Interviewer: The target is a carrier domain-containing protein from Actinomycetes: MTAPEAQVDTELRPRVVEAMTEVIARLSERDGPVTEDMDMADELGLSSSLGLELLLEVEERLGVQIDVENMRTDELRTVGQLATFIASHCRPW

The starting nanobody, numbered sequentially like the target, is: QLQLVESGGGLVQAGGSMRLSCAASRNFGISRMGWHRQAPGKQRELVAKIGRTLTKYADSVKGRFTISRDNTKNTVYLQMNSLKVEDTAVYYCAAYVLLSGRQYWGQGTQVTVSS

Modelled complex:
């Protein structure tokens, strides 16, 4: 690694997970709890358009701007992976 | 690809009001829209922005300007009241597209406040 990695805001991350879980529960048609290890497309059935809706709802609920410039969607498959990305790539609204 | 069309600028006396409009050619992925302005010799600065419900205003315009959004028309409005000469600038509409990470700009509209 030739450049510093973004730091995860450890106070923000639990709030991101909570917001994501609540939004996914509303958008998903599956029964049962939403957990961090679940694949958003394969296990939770989130299409790309529903994934966008998730990000927009998280921004609104938390009052943040998510900086997706370096987002690698092929590397952010689980709820936990995306939560970590968000908690390290936000700015206040 | 994304086009922003501004309207509503012009000349107004200090103390007056003006309403700017900006229509986006599509709604795909726009997380927020807003207005920036650039006075002669100065850097472009944020005036106001709006997400779905969240708003933010520059301190210099709080209480005088109101941003609103009509999601059915992909249009954002800036109501400018109690205008001051210092509000004279080119006003630019901006839209941020979340998944592309890009901010798109309109062509700008001149607002001139005379004393």

Designer: All structures and outcomes here come from computational prediction rather than measurement.

Interviewer: What does the first trial, Arg52Lys/Leu54Tyr in the binder's CDR2, do?

Designer: It is predicted to be very harmful. Arg52 forms salt bridges with target Glu53 and Glu57, while Leu54 rests against target Glu60 and Trp93. The variant has no reliable pose. Lysine keeps the charge, so arginine's reach or leucine's fit may matter.

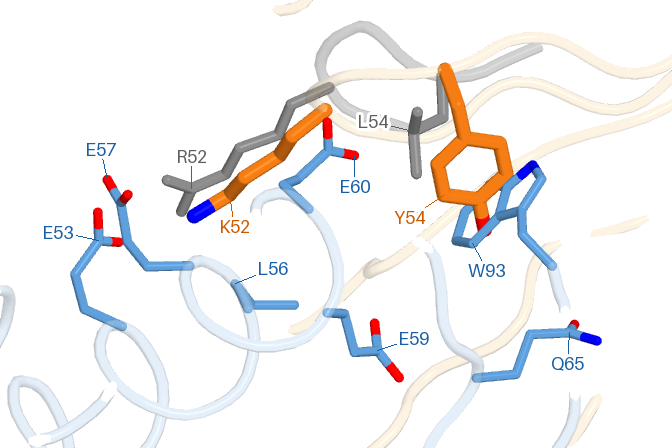
Arg52Lys/Leu54Tyr overlaid on the earlier pose, with old side chains gray, new ones orange and target residues, including Glu53, Glu57, Glu60 and Trp93, blue. Each close-up shows one of several predicted models, with close polar atoms joined by dashes; only those that persist from model to model count as bonds in the text.

Interviewer: And Gly51Met/Thr55Asn, in the same loop?

Designer: That underperforms the starting design badly in silico. Both original residues graze target Trp93, and the variant cannot be placed with confidence. Methionine may crowd a space that suits glycine.

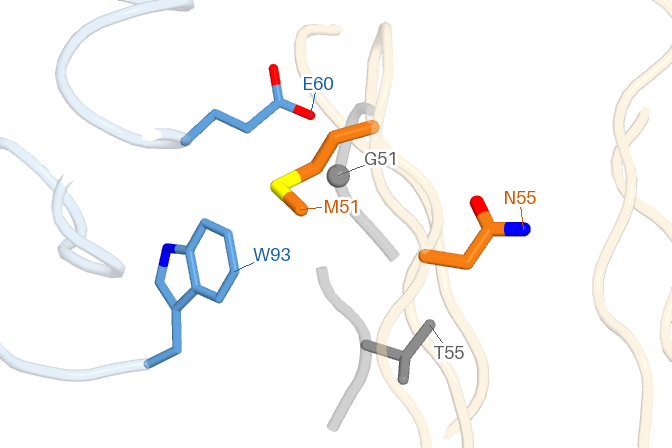
Gly51Met/Thr55Asn beside target Glu60 and Trp93.

Interviewer: What about Val97Thr/Leu98Phe in CDR3?

Designer: It far outperforms the start in silico and becomes the best design so far. Neither residue at 97 makes steady contact. Phe98 keeps leucine's contacts with target Leu55, Leu56, Glu59 and Val68, and trades Leu52 for Ile66. Binder Arg32 also gains a salt bridge to target Asp67. The broad ring plausibly fills this mostly hydrophobic patch better, though Thr97 may contribute indirectly.

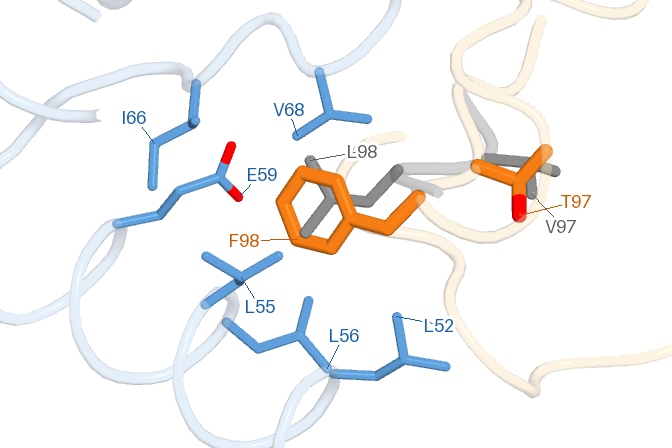
Val97Thr/Leu98Phe with target Leu55, Leu56, Ile66 and Val68.

Interviewer: From there, how does Tyr96Gln/Phe98Val fare?

Designer: The pair is predicted to be very harmful. Tyr96 hydrogen-bonds to the backbone of target Val68, and Phe98 covers the adjoining patch. With both rings gone, no dependable pose emerges, perhaps because the replacements cover too little surface.

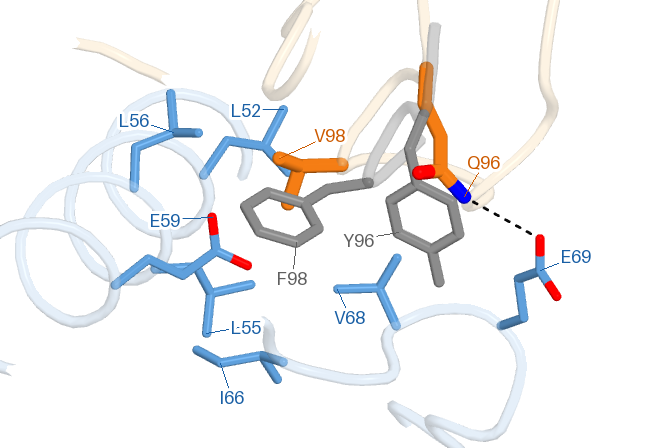
Tyr96Gln/Phe98Val with target Leu55, Ile66 and Val68.

Interviewer: What happens with Ser31Arg/Arg32Gln in CDR1?

Designer: It underperforms heavily in silico. Arg31 replaces a marginal serine and takes over the salt bridge to target Glu59. Gln32 still meets target Gln65 and Trp93 but, being neutral, cannot form the bridge to Asp67. Binder Tyr96 loses its hydrogen bond too. Exactly where the positive charge sits seems to matter.

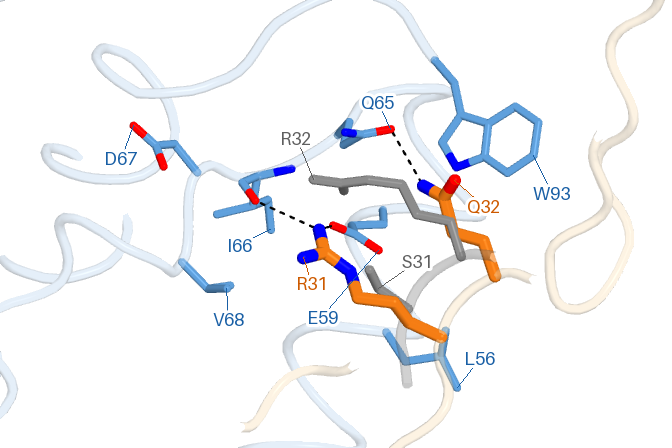
Ser31Arg/Arg32Gln among target Glu59, Gln65, Asp67 and Trp93.

Interviewer: And Leu54His/Gly101His?

Designer: This is predicted to be strongly harmful. Leu54 lies against target Glu60, Gly63 and Trp93, while Gly101 in CDR3 skims target Val68 and Glu69. The variant's placement is uncertain; added polarity at 54 or bulk at 101 could be responsible.

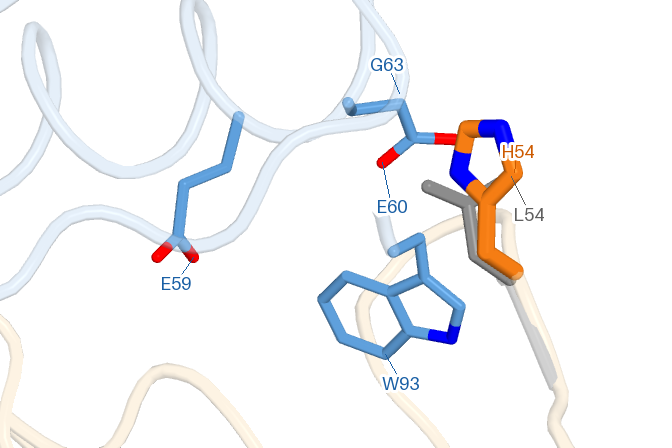
Leu54His overlaid on the earlier pose near target Glu60, Gly63 and Trp93.

Interviewer: How about Phe28Pro/Leu99Val, in CDR1 and CDR3?

Designer: It is predicted to be helpful, and both changes carry forward into the best design so far. Phe28 leans on target Ser49 and Leu52, and Leu99 on that same leucine, which their smaller replacements only brush. These reduced contacts don't explain the gain.

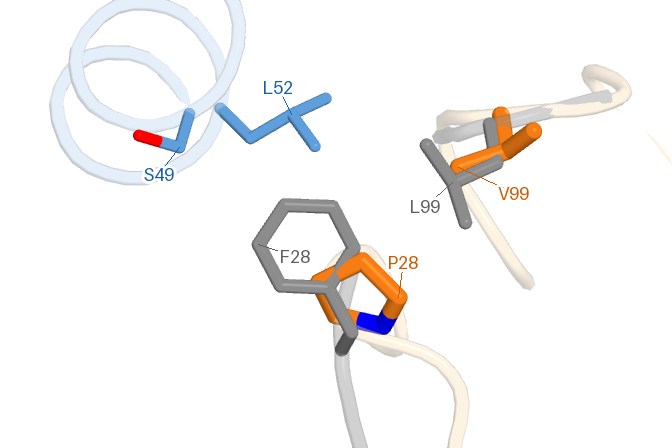
Phe28Pro/Leu99Val beside target Ser49 and Leu52.

Interviewer: What does Arg32Thr/Val99Lys do?

Designer: In silico, it underperforms by a wide margin. Val99 makes little contact, but Arg32 pairs with target Glu59 and Asp67 and hydrogen-bonds to Gln65 and the Ile66 backbone. The variant has no convincing pose, and short, neutral threonine probably cannot sustain that network.

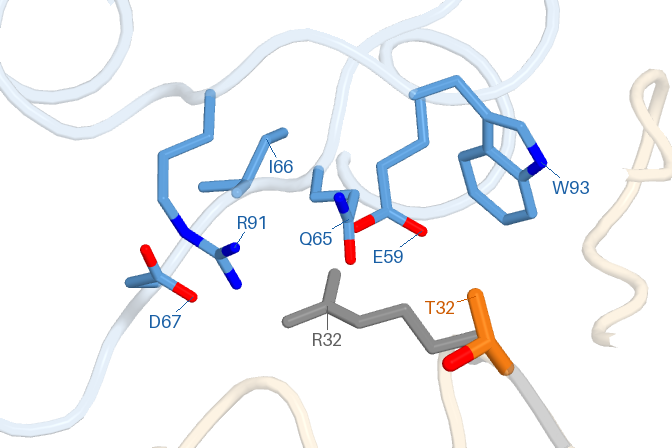
Arg32Thr overlaid on the earlier pose near target Glu59, Gln65, Ile66 and Asp67.

Interviewer: And Pro28Gln/Leu54Pro?

Designer: That is predicted to be very harmful. Pro28 is peripheral, whereas Leu54 sits against target Gly63 and Trp93. No trustworthy pose results. Proline restricts the backbone, so at 54 it might distort CDR2.

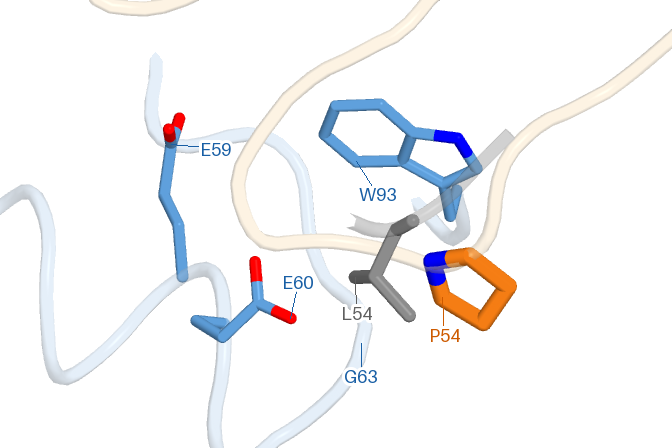
Leu54Pro overlaid on the earlier pose near target Glu60, Gly63 and Trp93.

Interviewer: What about Ile50Glu/Leu54Gln?

Designer: It underperforms severely in silico. Ile50 just reaches target Trp93, which Leu54 contacts more fully, and the variant's position is unresolved. Making both residues polar may weaken packing there or unsettle CDR2, and glutamate adds negative charge near an acidic surface.

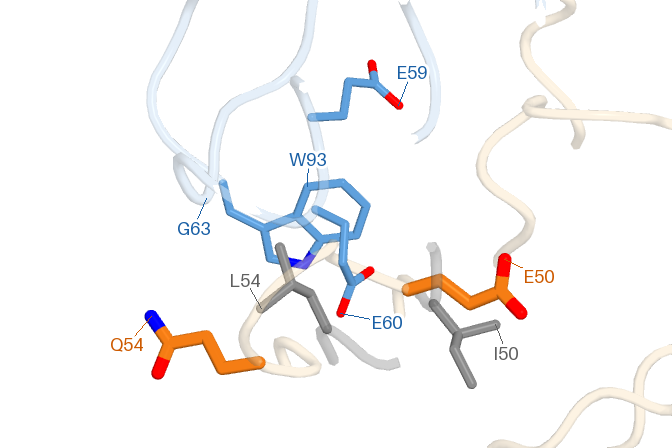
Ile50Glu/Leu54Gln overlaid on the earlier pose near target Glu59, Glu60 and Trp93.

Interviewer: How does Arg32Tyr/Phe98Leu compare?

Designer: It is predicted to be highly harmful. Arg32 and Phe98 both engage target Glu59 and Ile66, and without them no pose is reliable. Tyrosine cannot form arginine's salt bridges and leucine offers less surface, so either could be costly.

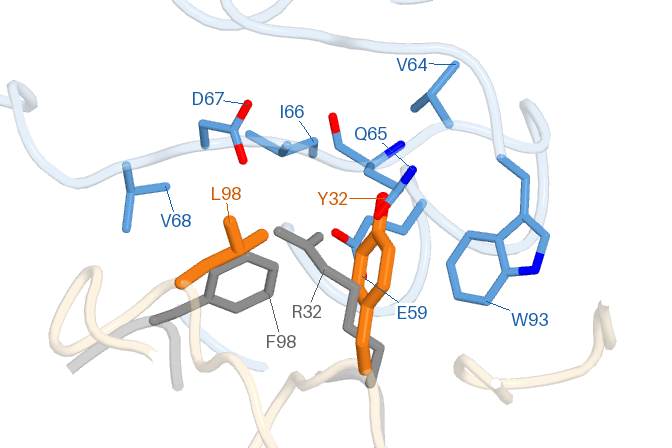
Arg32Tyr/Phe98Leu overlaid on the earlier pose near target Glu59, Ile66, Asp67 and Val68.

Interviewer: And Arg32Tyr/Leu54Arg?

Designer: This greatly underperforms in silico as well. Both original residues touch target Trp93, and the variant cannot be positioned confidently. Net charge is preserved, which again suggests that an arginine elsewhere cannot stand in for Arg32.

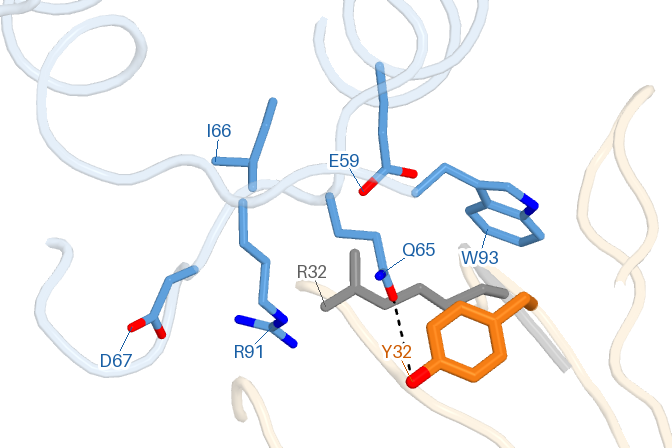
Arg32Tyr with target Glu59, Gln65, Asp67 and Trp93.

Interviewer: What comes of Ser31Arg/Lys49Met?

Designer: The combination is predicted to be very harmful. Ser31 grazes target Leu56 and Glu59, while Lys49 in CDR2 hydrogen-bonds to target Gln65 and lies along Trp93. No clear pose remains. Methionine lacks lysine's donor group, and Arg31 might compete with neighbouring Arg32.

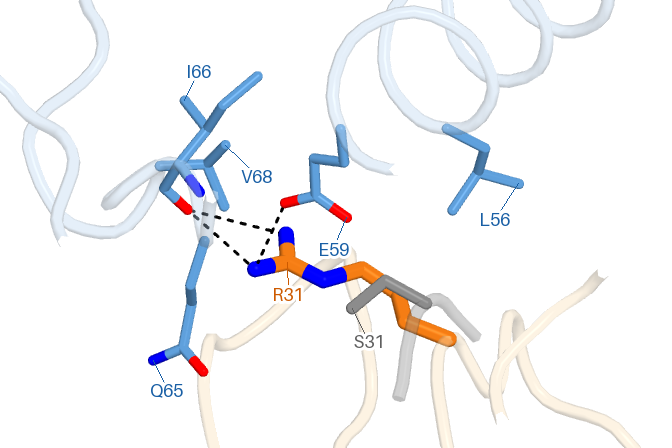
Ser31Arg near target Leu56, Glu59 and Gln65.

Interviewer: How about Pro28Phe/Tyr96Phe?

Designer: It underperforms sharply in silico. The restored Phe28 finds no steady contact. Phe96, lacking the hydroxyl, loses the hydrogen bond to target Val68. Binder Arg32 also lets go of target Asp67 and Ile66, and Phe98 of that same isoleucine. The hydroxyl may help align this region, although the trial doesn't isolate it.

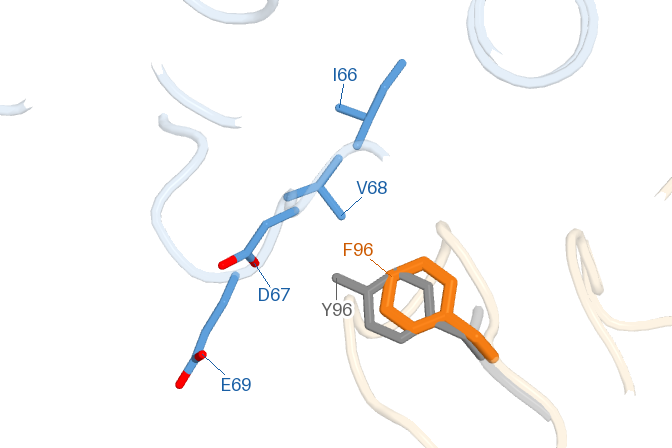
Tyr96Phe beside target Ile66, Asp67 and Val68.

Interviewer: And Leu54Arg/Phe98Leu?

Designer: Together they are predicted to be very harmful. Arg54 still lies against target Gly63 and Trp93 and hydrogen-bonds to the Glu60 backbone, but binder Thr53 loses its backbone bond to that glutamate. Leu98 misses target Glu59 and Ile66, which the ring reaches. Both loops appear less well seated.

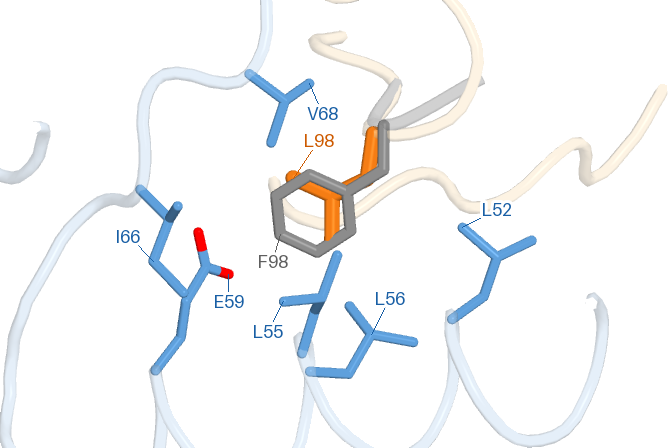
Phe98Leu with target Leu55, Leu56, Glu59 and Ile66.

Interviewer: What does Phe98Ser/Gly101Ala do?

Designer: In silico, it falls far behind the best design so far, and is predicted to be harmful. Gly101 has only glancing contacts, while Phe98 spans target Leu55, Leu56, Ile66 and Val68. The variant lacks a credible pose, and small, polar serine would probably leave that patch uncovered.

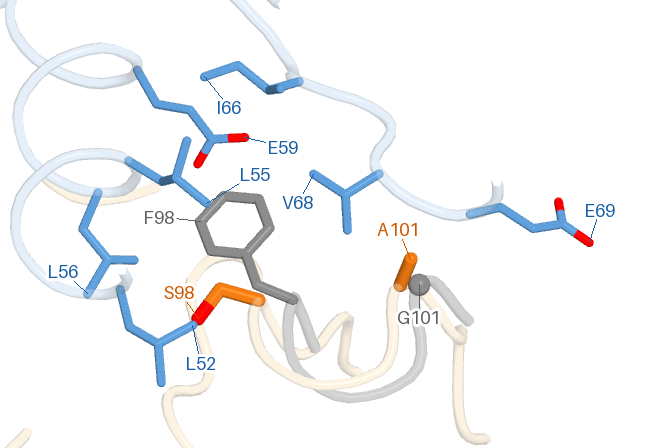
Phe98Ser/Gly101Ala overlaid on the earlier pose near target Leu55, Ile66, Val68 and Glu69.

Interviewer: And Ile30Phe/Thr53Tyr?

Designer: That is predicted to be strongly harmful. Ile30 in CDR1 skims target Leu56, and Thr53 holds target Glu60 through backbone and side-chain hydrogen bonds. Placement becomes uncertain, possibly because the rings are too bulky for these sites.

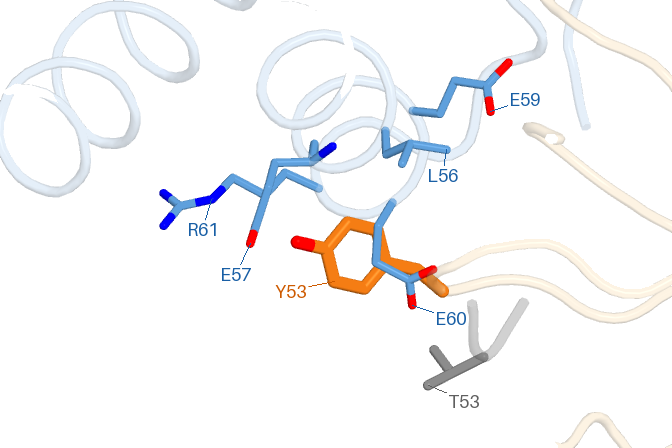
Thr53Tyr overlaid on the earlier pose near target Glu57, Glu60 and Arg61.

Interviewer: How does Leu54Asn/Phe98Leu fare?

Designer: It underperforms in silico. Of leucine's partners, Asn54 keeps only target Trp93, and Leu98 again misses target Glu59 and Ile66. Binder Thr53 loses its hydrogen bonds to target Glu60, and binder Arg52 its bridge to target Glu57, suggesting a looser CDR2.

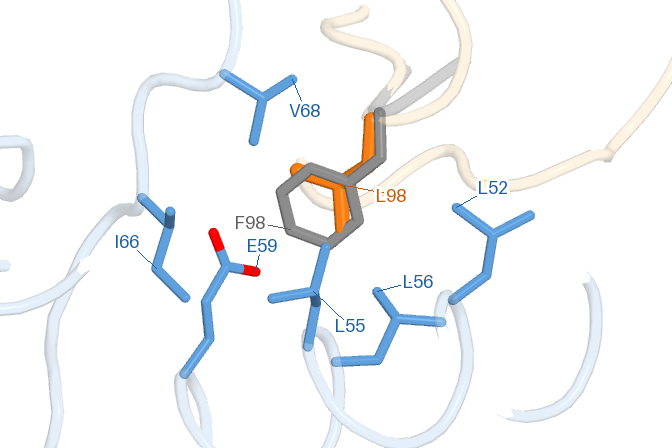
Phe98Leu near target Leu56, Glu59, Ile66 and Val68.

Interviewer: What about Thr55Ile/Phe98Leu?

Designer: The pair is predicted to be harmful. Either residue at 55 only grazes target Trp93. Leu98 gives up target Glu59 and Ile66, while binder Arg32 and Arg52 lose links to target Ile66 and Glu57, respectively. This fits a preference for phenylalanine, though position 98 never changes alone.

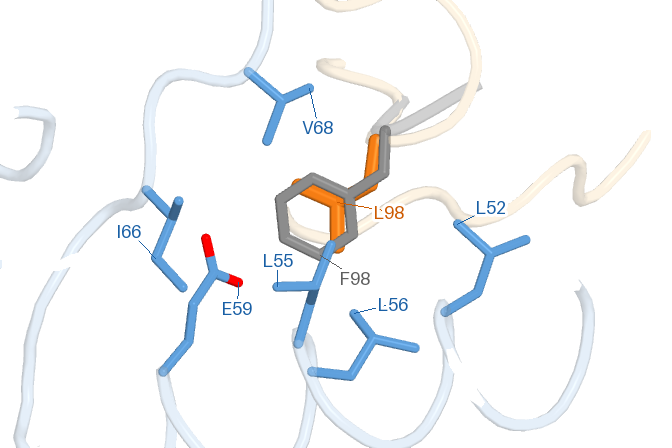
Phe98Leu among target Leu55, Glu59, Ile66 and Val68.

Interviewer: Which design is best overall?

Designer: The one carrying Phe28Pro/Val97Thr/Leu98Phe/Leu99Val, which far outperforms the start in silico and has a confidently predicted interface: QLQLVESGGGLVQAGGSMRLSCAASRNPGISRMGWHRQAPGKQRELVAKIGRTLTKYADSVKGRFTISRDNTKNTVYLQMNSLKVEDTAVYYCAAYTFVSGRQYWGQGTQVTVSS

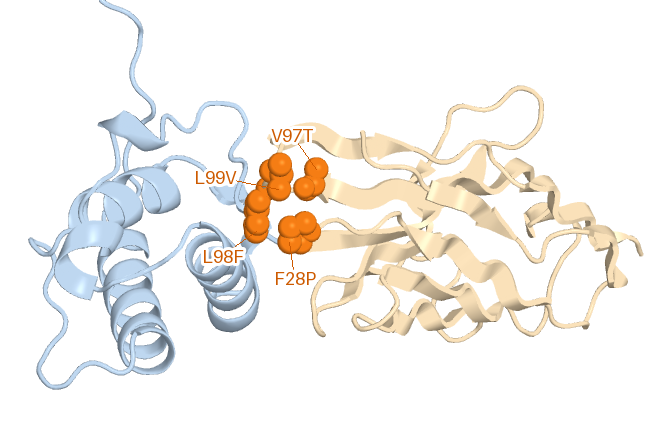
The final complex, with the target pale blue, the binder pale orange and side chains that differ from the start as orange spheres.

Interviewer: So what does this target want from a binder?

Designer: The predictions favor an aromatic ring on its hydrophobic patch and well-placed positive charges on its acidic residues. In CDR3, that means Phe98 over target Leu55, Leu56, Ile66 and Val68, with Tyr96 offering a hydroxyl to the target's Val68 backbone. Binder Arg32 bridges target Glu59 and Asp67, and binder Arg52 bridges target Glu53 and Glu57. In CDR2, small, polar Thr53 bonds to target Glu60, Lys49 bonds to target Gln65, and hydrophobic Leu54 joins Lys49 and Lys56 against target Trp93.

Smaller side chains at binder positions 28 and 99 are favored together. Since every change comes paired, individual preferences remain inferences, but the predictions argue against moving or replacing Arg32, shrinking Phe98, removing the Tyr96 hydroxyl, crowding CDR2, or swapping Leu54 for a polar, charged or aromatic residue or proline.